# Mutations at the interface of a minibinder and a truncated hemoglobin

The surface covered by the binder is a mostly helical face of the group III truncated hemoglobin from Chitiniphilus. Small and hydrophobic side chains form its middle, bordered by arginines and aspartates. The binder is a 90-residue helical protein that presents its second and third helices to this face. Every structure and binding outcome described here is computed, not measured.

Target sequence: MSSLAYAIGIDRIMAVIDDFIDVASQHPVMIALISRAPAATPWRQRLLAFWYAALDGESYRLAARNDEASLFNLVGSSEWRTLDEVLRGAIERNLPPYLARQWDRRLDSIGESIPG

Starting binder sequence: SEKENRAELKKAVKVARKALKKLQKVLAEPKPDPKLAQKLLKDVSKKVDKVEKAIMKVPKLTKKDPKNAVLVMAGFYKAAARVTEVVEAS

This is the structural model for those sequences.
């Protein structure tokens, strides 16, 4: 056993991210947030890559690309609260509870490890 | 065409993976050279940018090539974090 990313597997991570994007594309707060980025931003691929890396280890520095796609820029904002809720919903809908709890804890850690 | 776009994506992923492996080898050394690691990371970053551009021409991520693109991009994020640690330790 190597990592949570491996235990969940890329196919189920993709399902979570696709569910997240589907819900977010209809949510006014998330639409406004997406609109801040360049129109051709490959959100699906960036979110998949970000979360695969974050689930594969302790990676509070995953914002190395440091553009508008970094989740660390949103922590503490009202937009983060909405992003967090939508993402947890997608996680819990697509994973068995024991894996969902581990991803939820990783998301908690991201929120706590970044100064407000 | 879609066939041409998928071939372009596959090529970009192969090039980026090769560059990433070179950087990973440097980072695996007991005391990685921080200047070399930074130089190689910059190269990987440019190649990942090309992967991103190529993947936007292939709208469906239901085939193996898009998954390989995501994995090489994830590898880049992890390598960047490691380079930061190497630089800070120097």
């Amino acid at each position: 056993m190597s990592s949570l990313a491996y235990a969940i597997g890329i196919d189920r991570i993709m399902a979570v991210i696709d569910d997240f994007i589907d819900v977010a594309s209809q949510h006014p707060v998330m639409i406004a947030l997406i609109s801040r980025a360049p129109a051709a931003t490959p959100w699906r691929q960036r979110l998949l890559a970000f979360w695969y890396a974050a689930l594969d280890g302790e990676s509070y520095r995953l914002a190395a690309r440091n553009d508008e796609a970094s989740l660390f820029n949103l922590v503490g904002s009202s937009e983060w609260r909405t992003l967090d809720e939508v993402l947890r919903g997608a996680i819990e809908r697509n994973l068995p509870p024991y894996l969902a709890r581990q991803w939820d804890r990783r998301l908690d850690s991201i929120g706590e490890s970044i100064p407000g | 065409s879609e066939k041409e776009n998928r071939a372009e994506l596959k090529k970009a992923v192969k090039v980026a993976r090769k560059a990433l492996k070179k950087l990973q080898k440097v980072l695996a050394e007991p005391k990685p050279d921080p200047k070399l690691a930074q130089k190689l990371l910059k190269d990987v970053s440019k190649k990942v940018d090309k992967v991103e551009k190529a993947i936007m021409k292939v709208p469906k991520l239901t085939k193996k090539d898009p998954k390989n693109a995501v994995l090489v991009m994830a590898g880049f994020y992890k390598a960047a974090a490691r380079v930061t640690e190497v630089v800070e330790a120097s």

Each variant is made from, and compared with, the template, meaning the best design so far. Target residues are labelled as such, and all others belong to the binder.

## Tyrosine in place of Asp49, glutamate in place of Lys78

Both original residues form salt bridges, Asp49 in helix 2 with target Arg65 and Lys78 in helix 3 with target Asp56. With tyrosine and glutamate in their places, predicted binding goes down.

No reliable arrangement of the complex emerges. Glutamate may repel target Asp56, but its effect cannot be separated from the loss of Asp49.

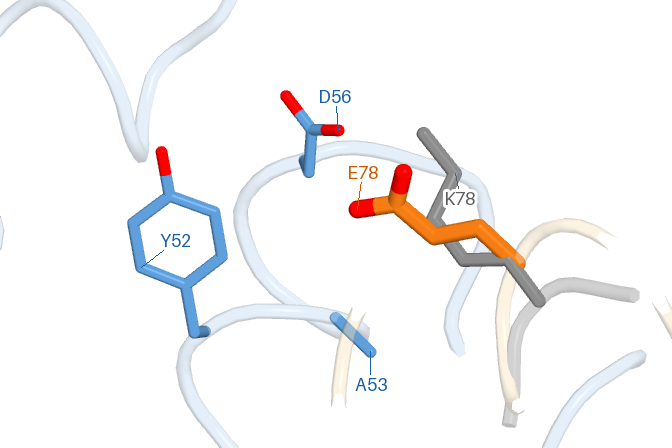
Glutamate (orange) in place of Lys78 (gray), with target Tyr52, Ala53 and Asp56 (blue). These views use one predicted model apiece and draw its polar contacts as dashes; a bond that most other predictions lack is treated as absent in the text.

## Valine in place of Ala74, tyrosine in place of Lys78

Ala74 rests against target Ala49, Tyr52 and Ala53, while Lys78, one turn along helix 3, meets target Ala53 and Asp56. Valine and tyrosine here are predicted to strongly disfavor binding.

The binder's placement becomes uncertain. Branched valine may crowd the target helix, and tyrosine cannot form lysine's salt bridge.

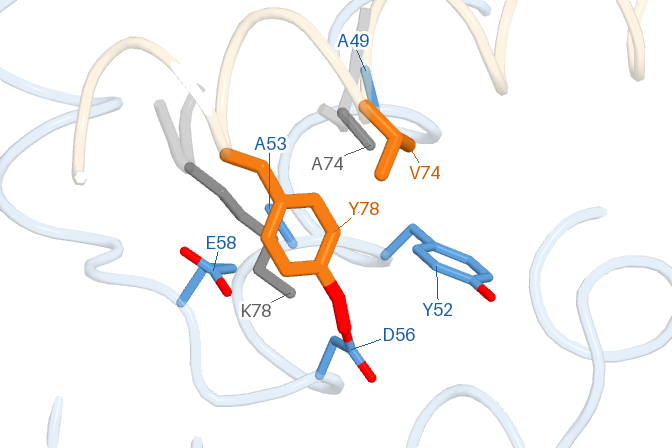
Valine in place of Ala74 and tyrosine in place of Lys78, with target Ala49, Tyr52, Ala53 and Asp56.

## Glutamate in place of Tyr77

Tyr77, in helix 3, lies against target Ala49, Phe50 and Arg65. On this prediction, glutamate would leave binding about the same, and the template is kept.

Only the contact with target Arg65 remains. Attraction between opposite charges may offset the lost aromatic packing.

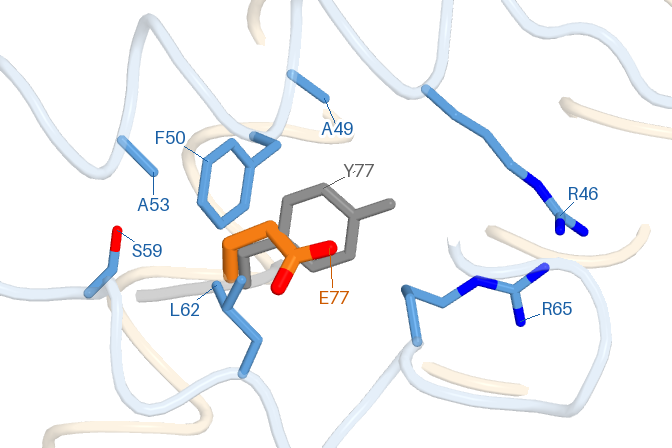
Glutamate in place of Tyr77, with target Ala49, Phe50 and Arg65.

## Phenylalanine in place of Val70

Val70, in helix 3, sits among target Ile10, Leu48 and Ala49. With phenylalanine there, computed binding falls.

The complex has no well-defined geometry. Both side chains are hydrophobic, so the ring is probably too large for this patch.

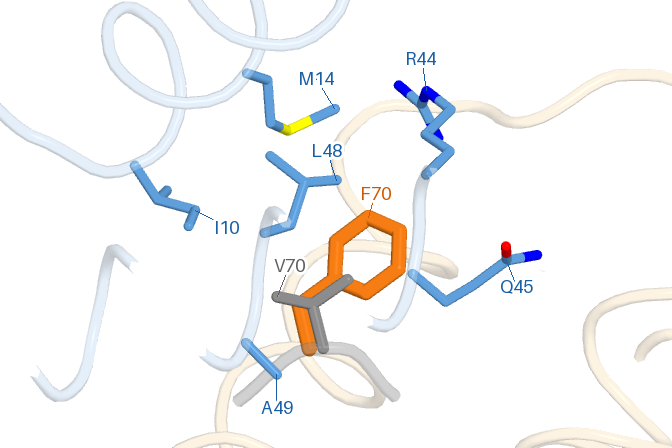
Phenylalanine in place of Val70, with target Ile10, Leu48 and Ala49.

## Alanine in place of Glu52, aspartate in place of Glu85

Glu52, in helix 2, forms salt bridges with target Arg46 and Arg65, whereas Glu85, in helix 3, has no steady partner. Alanine and aspartate at these positions are expected to disfavor binding.

The binder cannot be placed with confidence. Losing the Glu52 carboxylate is the likelier cause, although neither mutation is isolated.

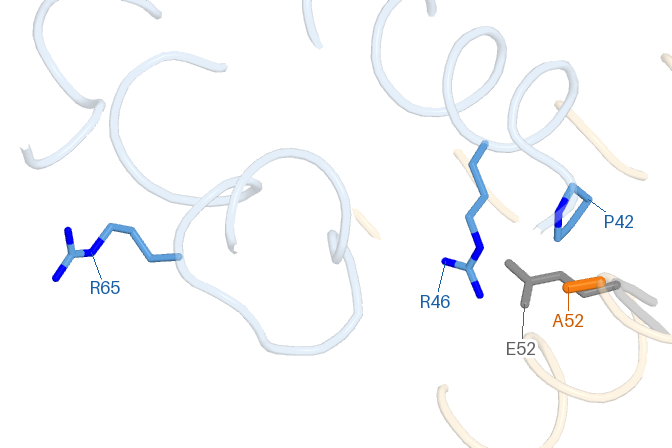
Alanine in place of Glu52, with target Pro42, Arg46 and Arg65.

## Tryptophan in place of Ala74

The methyl group of Ala74 faces target Ala49, Tyr52 and Ala53. On this prediction, tryptophan alone would make binding much weaker.

No dependable binding mode is found. The helices probably approach too closely here to admit a rigid indole ring.

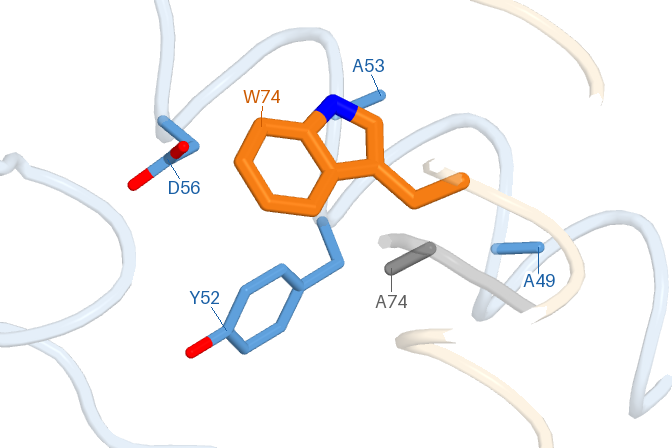
Tryptophan in place of Ala74, with target Ala49, Tyr52, Ala53 and Asp56.

## Arginine in place of Ala80, aspartate in place of Glu88

Further along helix 3, Ala80 grazes target Ala64, and Glu88 forms a salt bridge with target Arg61. With arginine and aspartate, predicted binding rises sharply, and this variant becomes the template.

Arg80 lies against target Asn66 and hydrogen-bonds to it, while Asp88 only brushes target Arg65. The binder shifts, bringing Ala81 onto target Leu62, and Lys67, Leu71 and Tyr77 lose contact with target Met14, Ile10 and Arg65, respectively. Arginine's reach to a target loop plausibly helps, but the gain belongs to the pair.

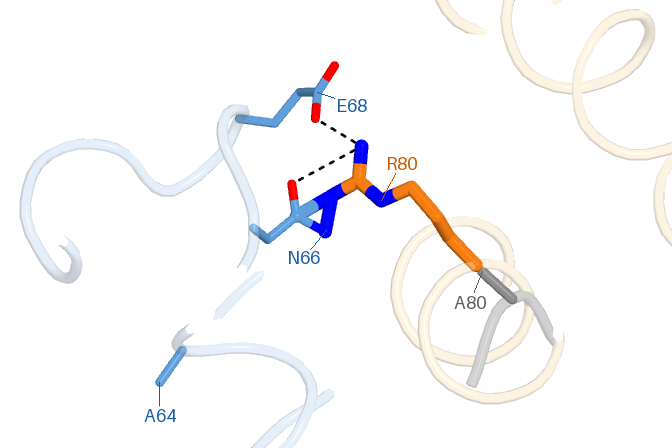
Arginine in place of Ala80, with target Ala64, Asn66 and Glu68.

## Tyrosine in place of Glu52

Glu52 now touches target Pro42 and Arg46, forming a salt bridge with the latter. Tyrosine here strongly disfavors binding in the prediction.

The ring touches the same residues, and Met56, Lys67 and Leu71 gain contacts, but the salt bridge is gone. The negative charge appears to matter more than the added packing.

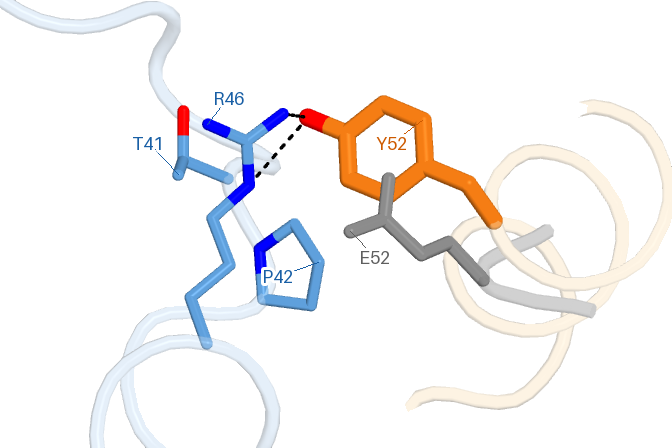
Tyrosine in place of Glu52, with target Thr41, Pro42 and Arg46.

## Isoleucine in place of Val58

Val58 lies in the loop between helices 2 and 3, without lasting target contact. On this prediction, isoleucine would make binding stronger, and it is carried into the template.

Ile58 also stays off the target, but Ile55 gains contact with target Pro42, and Met56 with target Ala40 and Thr41. The larger side chain may act indirectly, by adjusting the end of helix 2.

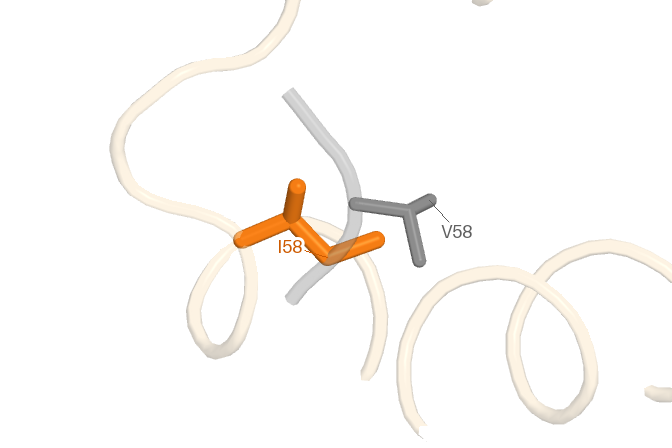
Isoleucine in place of Val58, with no target residue near enough to be drawn.

## Phenylalanine in place of Val70, tyrosine in place of Leu71

Val70 contacts target Ile10, Gln45, Leu48 and Ala49, and its neighbor Leu71 contacts target Ile10 and Tyr52. With both made aromatic, modelled binding drops steeply.

As with phenylalanine alone, the binder's position is unresolved, which again suggests crowding. Tyrosine's share is unclear, because the template has also changed.

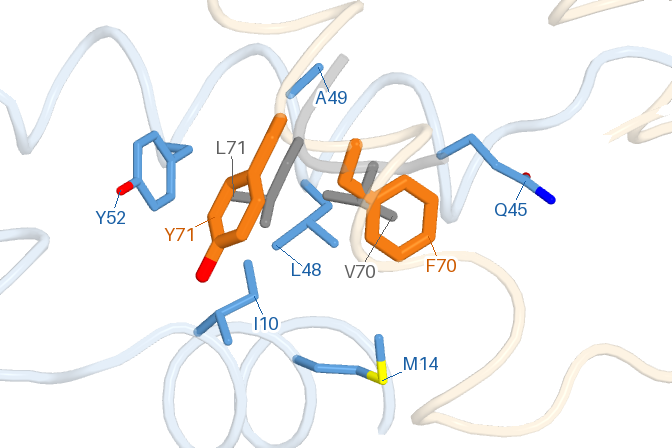
Phenylalanine in place of Val70 and tyrosine in place of Leu71, with target Ile10, Leu48 and Tyr52.

## Tyrosine in place of Lys63, glutamate in place of Arg80

Lys63, early in helix 3, has no steady partner. Arg80 now has both a hydrogen bond to target Asn66 and a salt bridge with target Glu68. Tyrosine and glutamate here are computed to disfavor binding.

Tyr63 reaches target Met14, but Glu80 only skims target Ala63 and Arg65, and Ile55, Met56 and Val70 each lose a contact. Reversing the charge near target Glu68 probably outweighs any benefit from tyrosine.

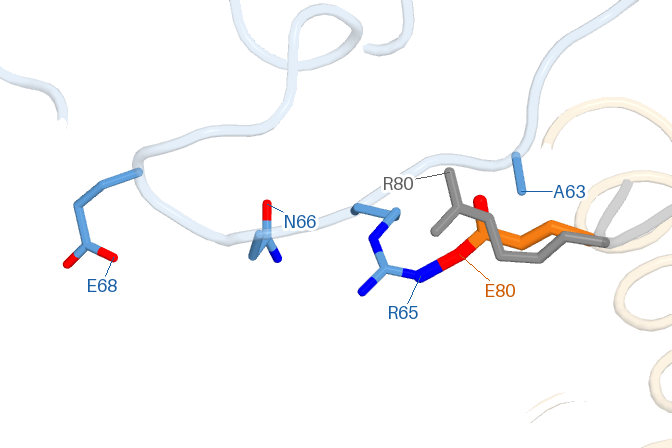
Glutamate in place of Arg80, with target Ala63, Arg65, Asn66 and Glu68.

## Lysine in place of Arg80

This mutation retains the positive charge where Arg80 meets target Asn66 and Glu68. On this prediction, lysine would make little difference to binding, and arginine stays in the template.

Lys80 loses the hydrogen bond but forms salt bridges with target Asp67 and Glu68. Either long, positive side chain seems to suit this acidic stretch.

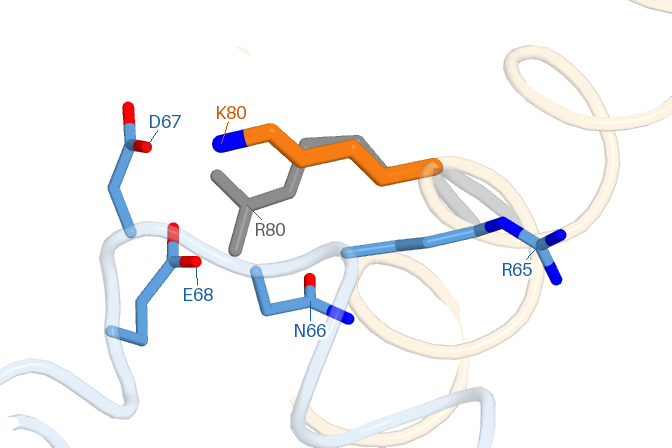
Lysine in place of Arg80, with target Asn66, Asp67 and Glu68.

## Valine in place of Leu71, glutamate in place of Ala81

Leu71 lies against target Ile10 and Tyr52, while Ala81 only just reaches target Arg61 and Leu62. With valine and glutamate, predicted binding goes down markedly.

The shorter Val71 loses target Ile10, and Glu81 forms no salt bridge with target Arg61. Ile55, Met56 and Val70 also lose contacts. Reduced packing, an unpaired charge or both could be responsible.

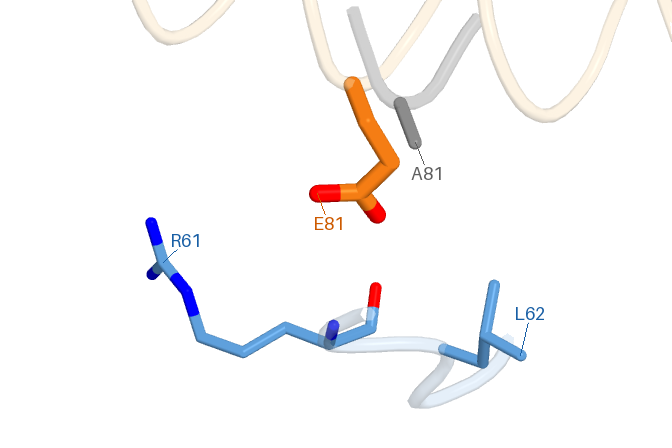
Glutamate in place of Ala81, with target Arg61 and Leu62.

## Phenylalanine in place of both Tyr77 and Arg80

Tyr77 rests on target Ala49 and Phe50, and Arg80 engages target Asn66 and Glu68. Phenylalanine at both positions is predicted to disfavor binding heavily.

Phe77 keeps those partners and adds target Ala53 and Ala64, but Phe80 has no stable contact, and Ile55, Met56 and Val70 each lose one. The missing polar interactions of Arg80 are the more plausible cause.

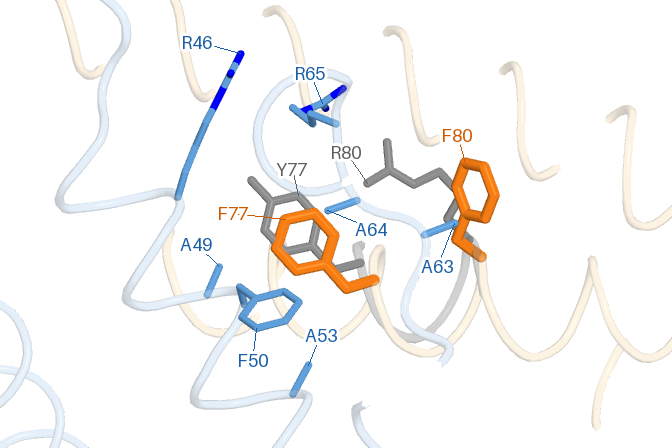
Phenylalanine in place of Tyr77 and Arg80, with target Ala49, Phe50, Ala53 and Ala64.

## Serine in place of Thr62, glutamate in place of Arg80

Thr62, in the loop before helix 3, brushes target Arg44, while Arg80 pairs with target Asn66 and Glu68. On this prediction, serine and glutamate would make binding weaker.

Neither new residue holds a target contact, and Ile55, Met56 and Val70 again lose packing. The decline in both Glu80 variants points toward the charge reversal, though neither isolates it.

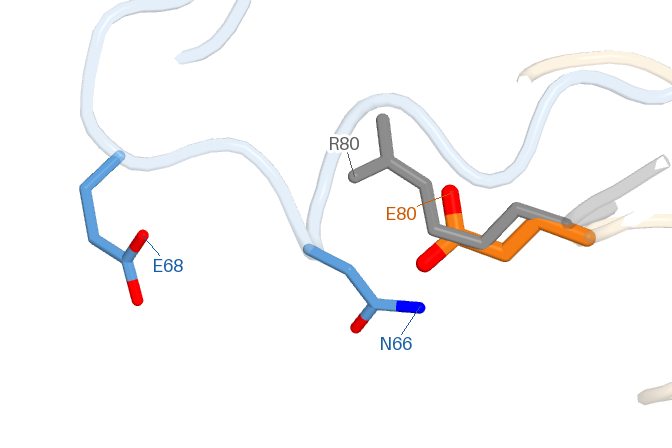
Glutamate in place of Arg80, with target Asn66 and Glu68.

## Aspartate in place of Pro66, valine in place of Ala81

Pro66, early in helix 3, has no persistent target contact, and Ala81 grazes target Arg61 and Leu62. With aspartate and valine, computed binding goes up, and both enter the template.

Asp66 forms a salt bridge with target Arg44, hydrogen-bonds to target Gln45 and touches target Met14. Val81 settles against target Leu62 and Arg65. Both the complementary charge and the modest added bulk may contribute.

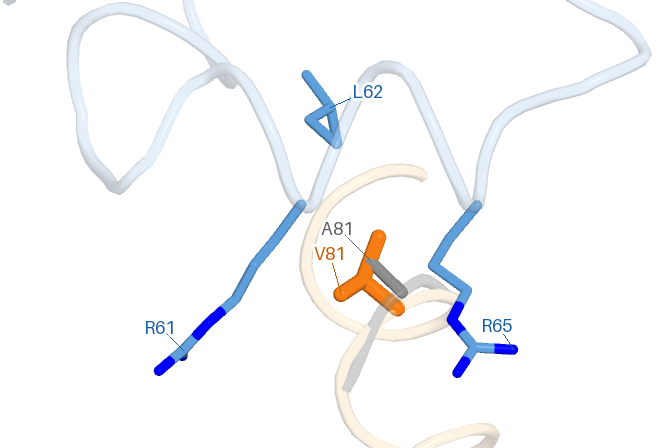
Valine in place of Ala81, with target Arg61, Leu62 and Arg65.

## Aspartate in place of Glu52, lysine in place of Ala74

Glu52 touches target Pro42 and pairs with target Arg46, while Ala74 faces target Ala49, Tyr52 and Ala53. Aspartate and lysine here are expected to disfavor binding.

Both preserve the old contacts, and Lys74 adds a salt bridge with target Asp56. Lys63 and Tyr77 gain polar interactions, but Asp66 loses target Met14 and Met73 loses target Ala49. The contacts do not clearly explain the decline, although even a flexible lysine may strain the close fit.

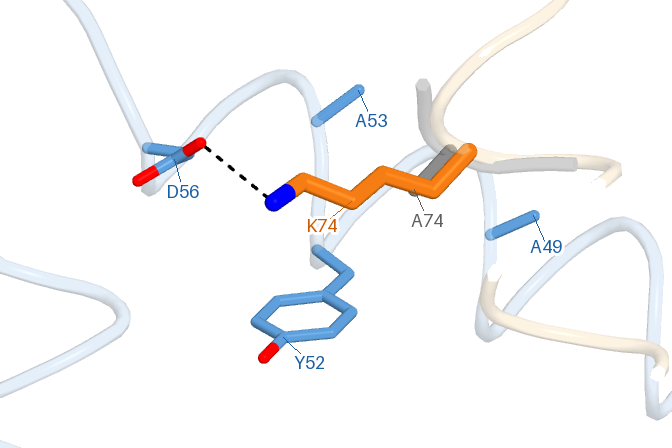
Lysine in place of Ala74, with target Ala49, Tyr52, Ala53 and Asp56.

## Methionine in place of Leu71, arginine in place of Lys78

Leu71 contacts target Ile10 and Tyr52, and Lys78 contacts target Ala53 and Asp56. On this prediction, methionine and arginine would leave binding much as it is, so the template stands.

Arg78 preserves lysine's packing and salt bridge. Met71 keeps only target Tyr52, and Ala74 loses target Ala53. Conserving charge and approximate hydrophobic size may be sufficient here.

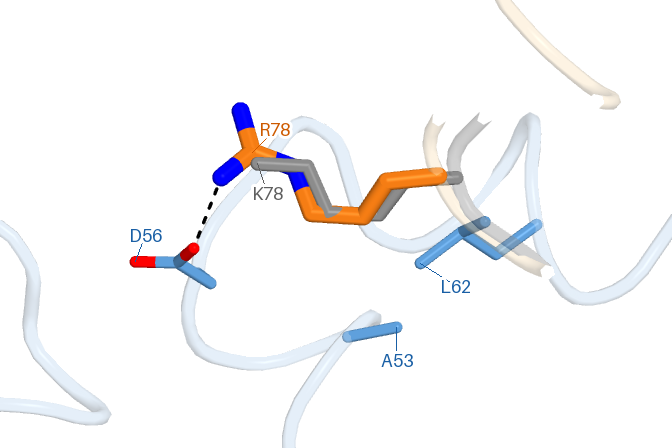
Arginine in place of Lys78, with target Ala53, Asp56 and Leu62.

## Valine in place of Asp88

Asp88, near the end of helix 3, now forms a salt bridge with target Arg65. With valine, predicted binding stays roughly level, and the template is unchanged.

Val88 makes no steady target contact. The salt bridge evidently adds little, perhaps because water competes for charges at the edge of the interface.

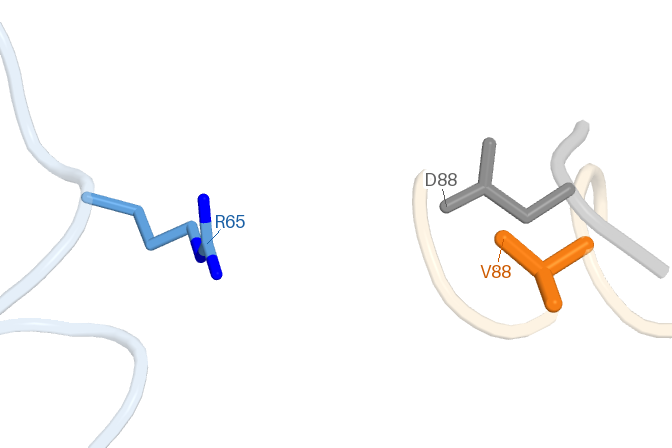
Valine in place of Asp88, with target Arg65.

## The resulting design and the target's preferences

The best design carries isoleucine in place of Val58, aspartate in place of Pro66, arginine in place of Ala80, valine in place of Ala81 and aspartate in place of Glu88. It is predicted to bind far better than the starting design, and its interface is modelled with confidence.

Final binder sequence: SEKENRAELKKAVKVARKALKKLQKVLAEPKPDPKLAQKLLKDVSKKVDKVEKAIMKIPKLTKKDDKNAVLVMAGFYKARVRVTEVVDAS

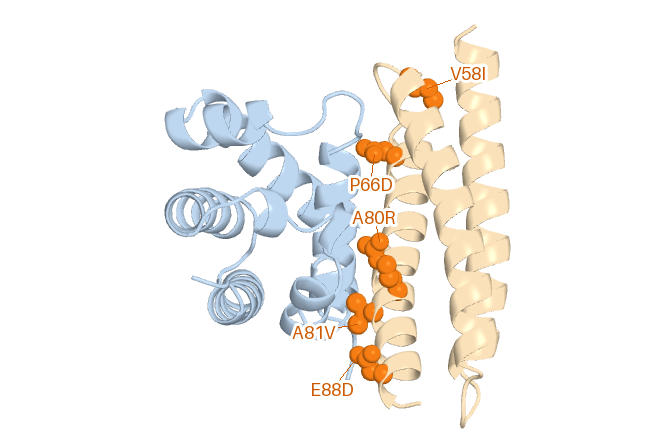
The final complex, with the target pale blue, the binder pale orange and side chains that differ from the start as orange spheres.

The predictions favor a closely fitting hydrophobic center on helix 3, with compact Val70, small Ala74 and a leucine-sized residue at position 71 covering target Ile10, Leu48, Ala49, Tyr52 and Ala53. Met73 and Tyr77 extend this surface, although the starting design tolerates glutamate at position 77. Ile55 and Met56 cover the target loop around its Pro42, apparently helped by Ile58.

Around this center, the predictions favor complementary charges: glutamate at binder position 52 for target Arg46, and lysine or arginine at positions 78 and 80 for target Asp56 and Glu68, respectively. Lys67 pairs with target Asp11 but is untested. Asp66 and Val81 are favored as a pair, while the charge at position 88 appears dispensable.

The predictions argue against large rings at binder positions 70 and 74 and against removing the charge at 52. Less directly, because the evidence comes from paired mutations, they also disfavor acidic or aromatic side chains at 78 and 80.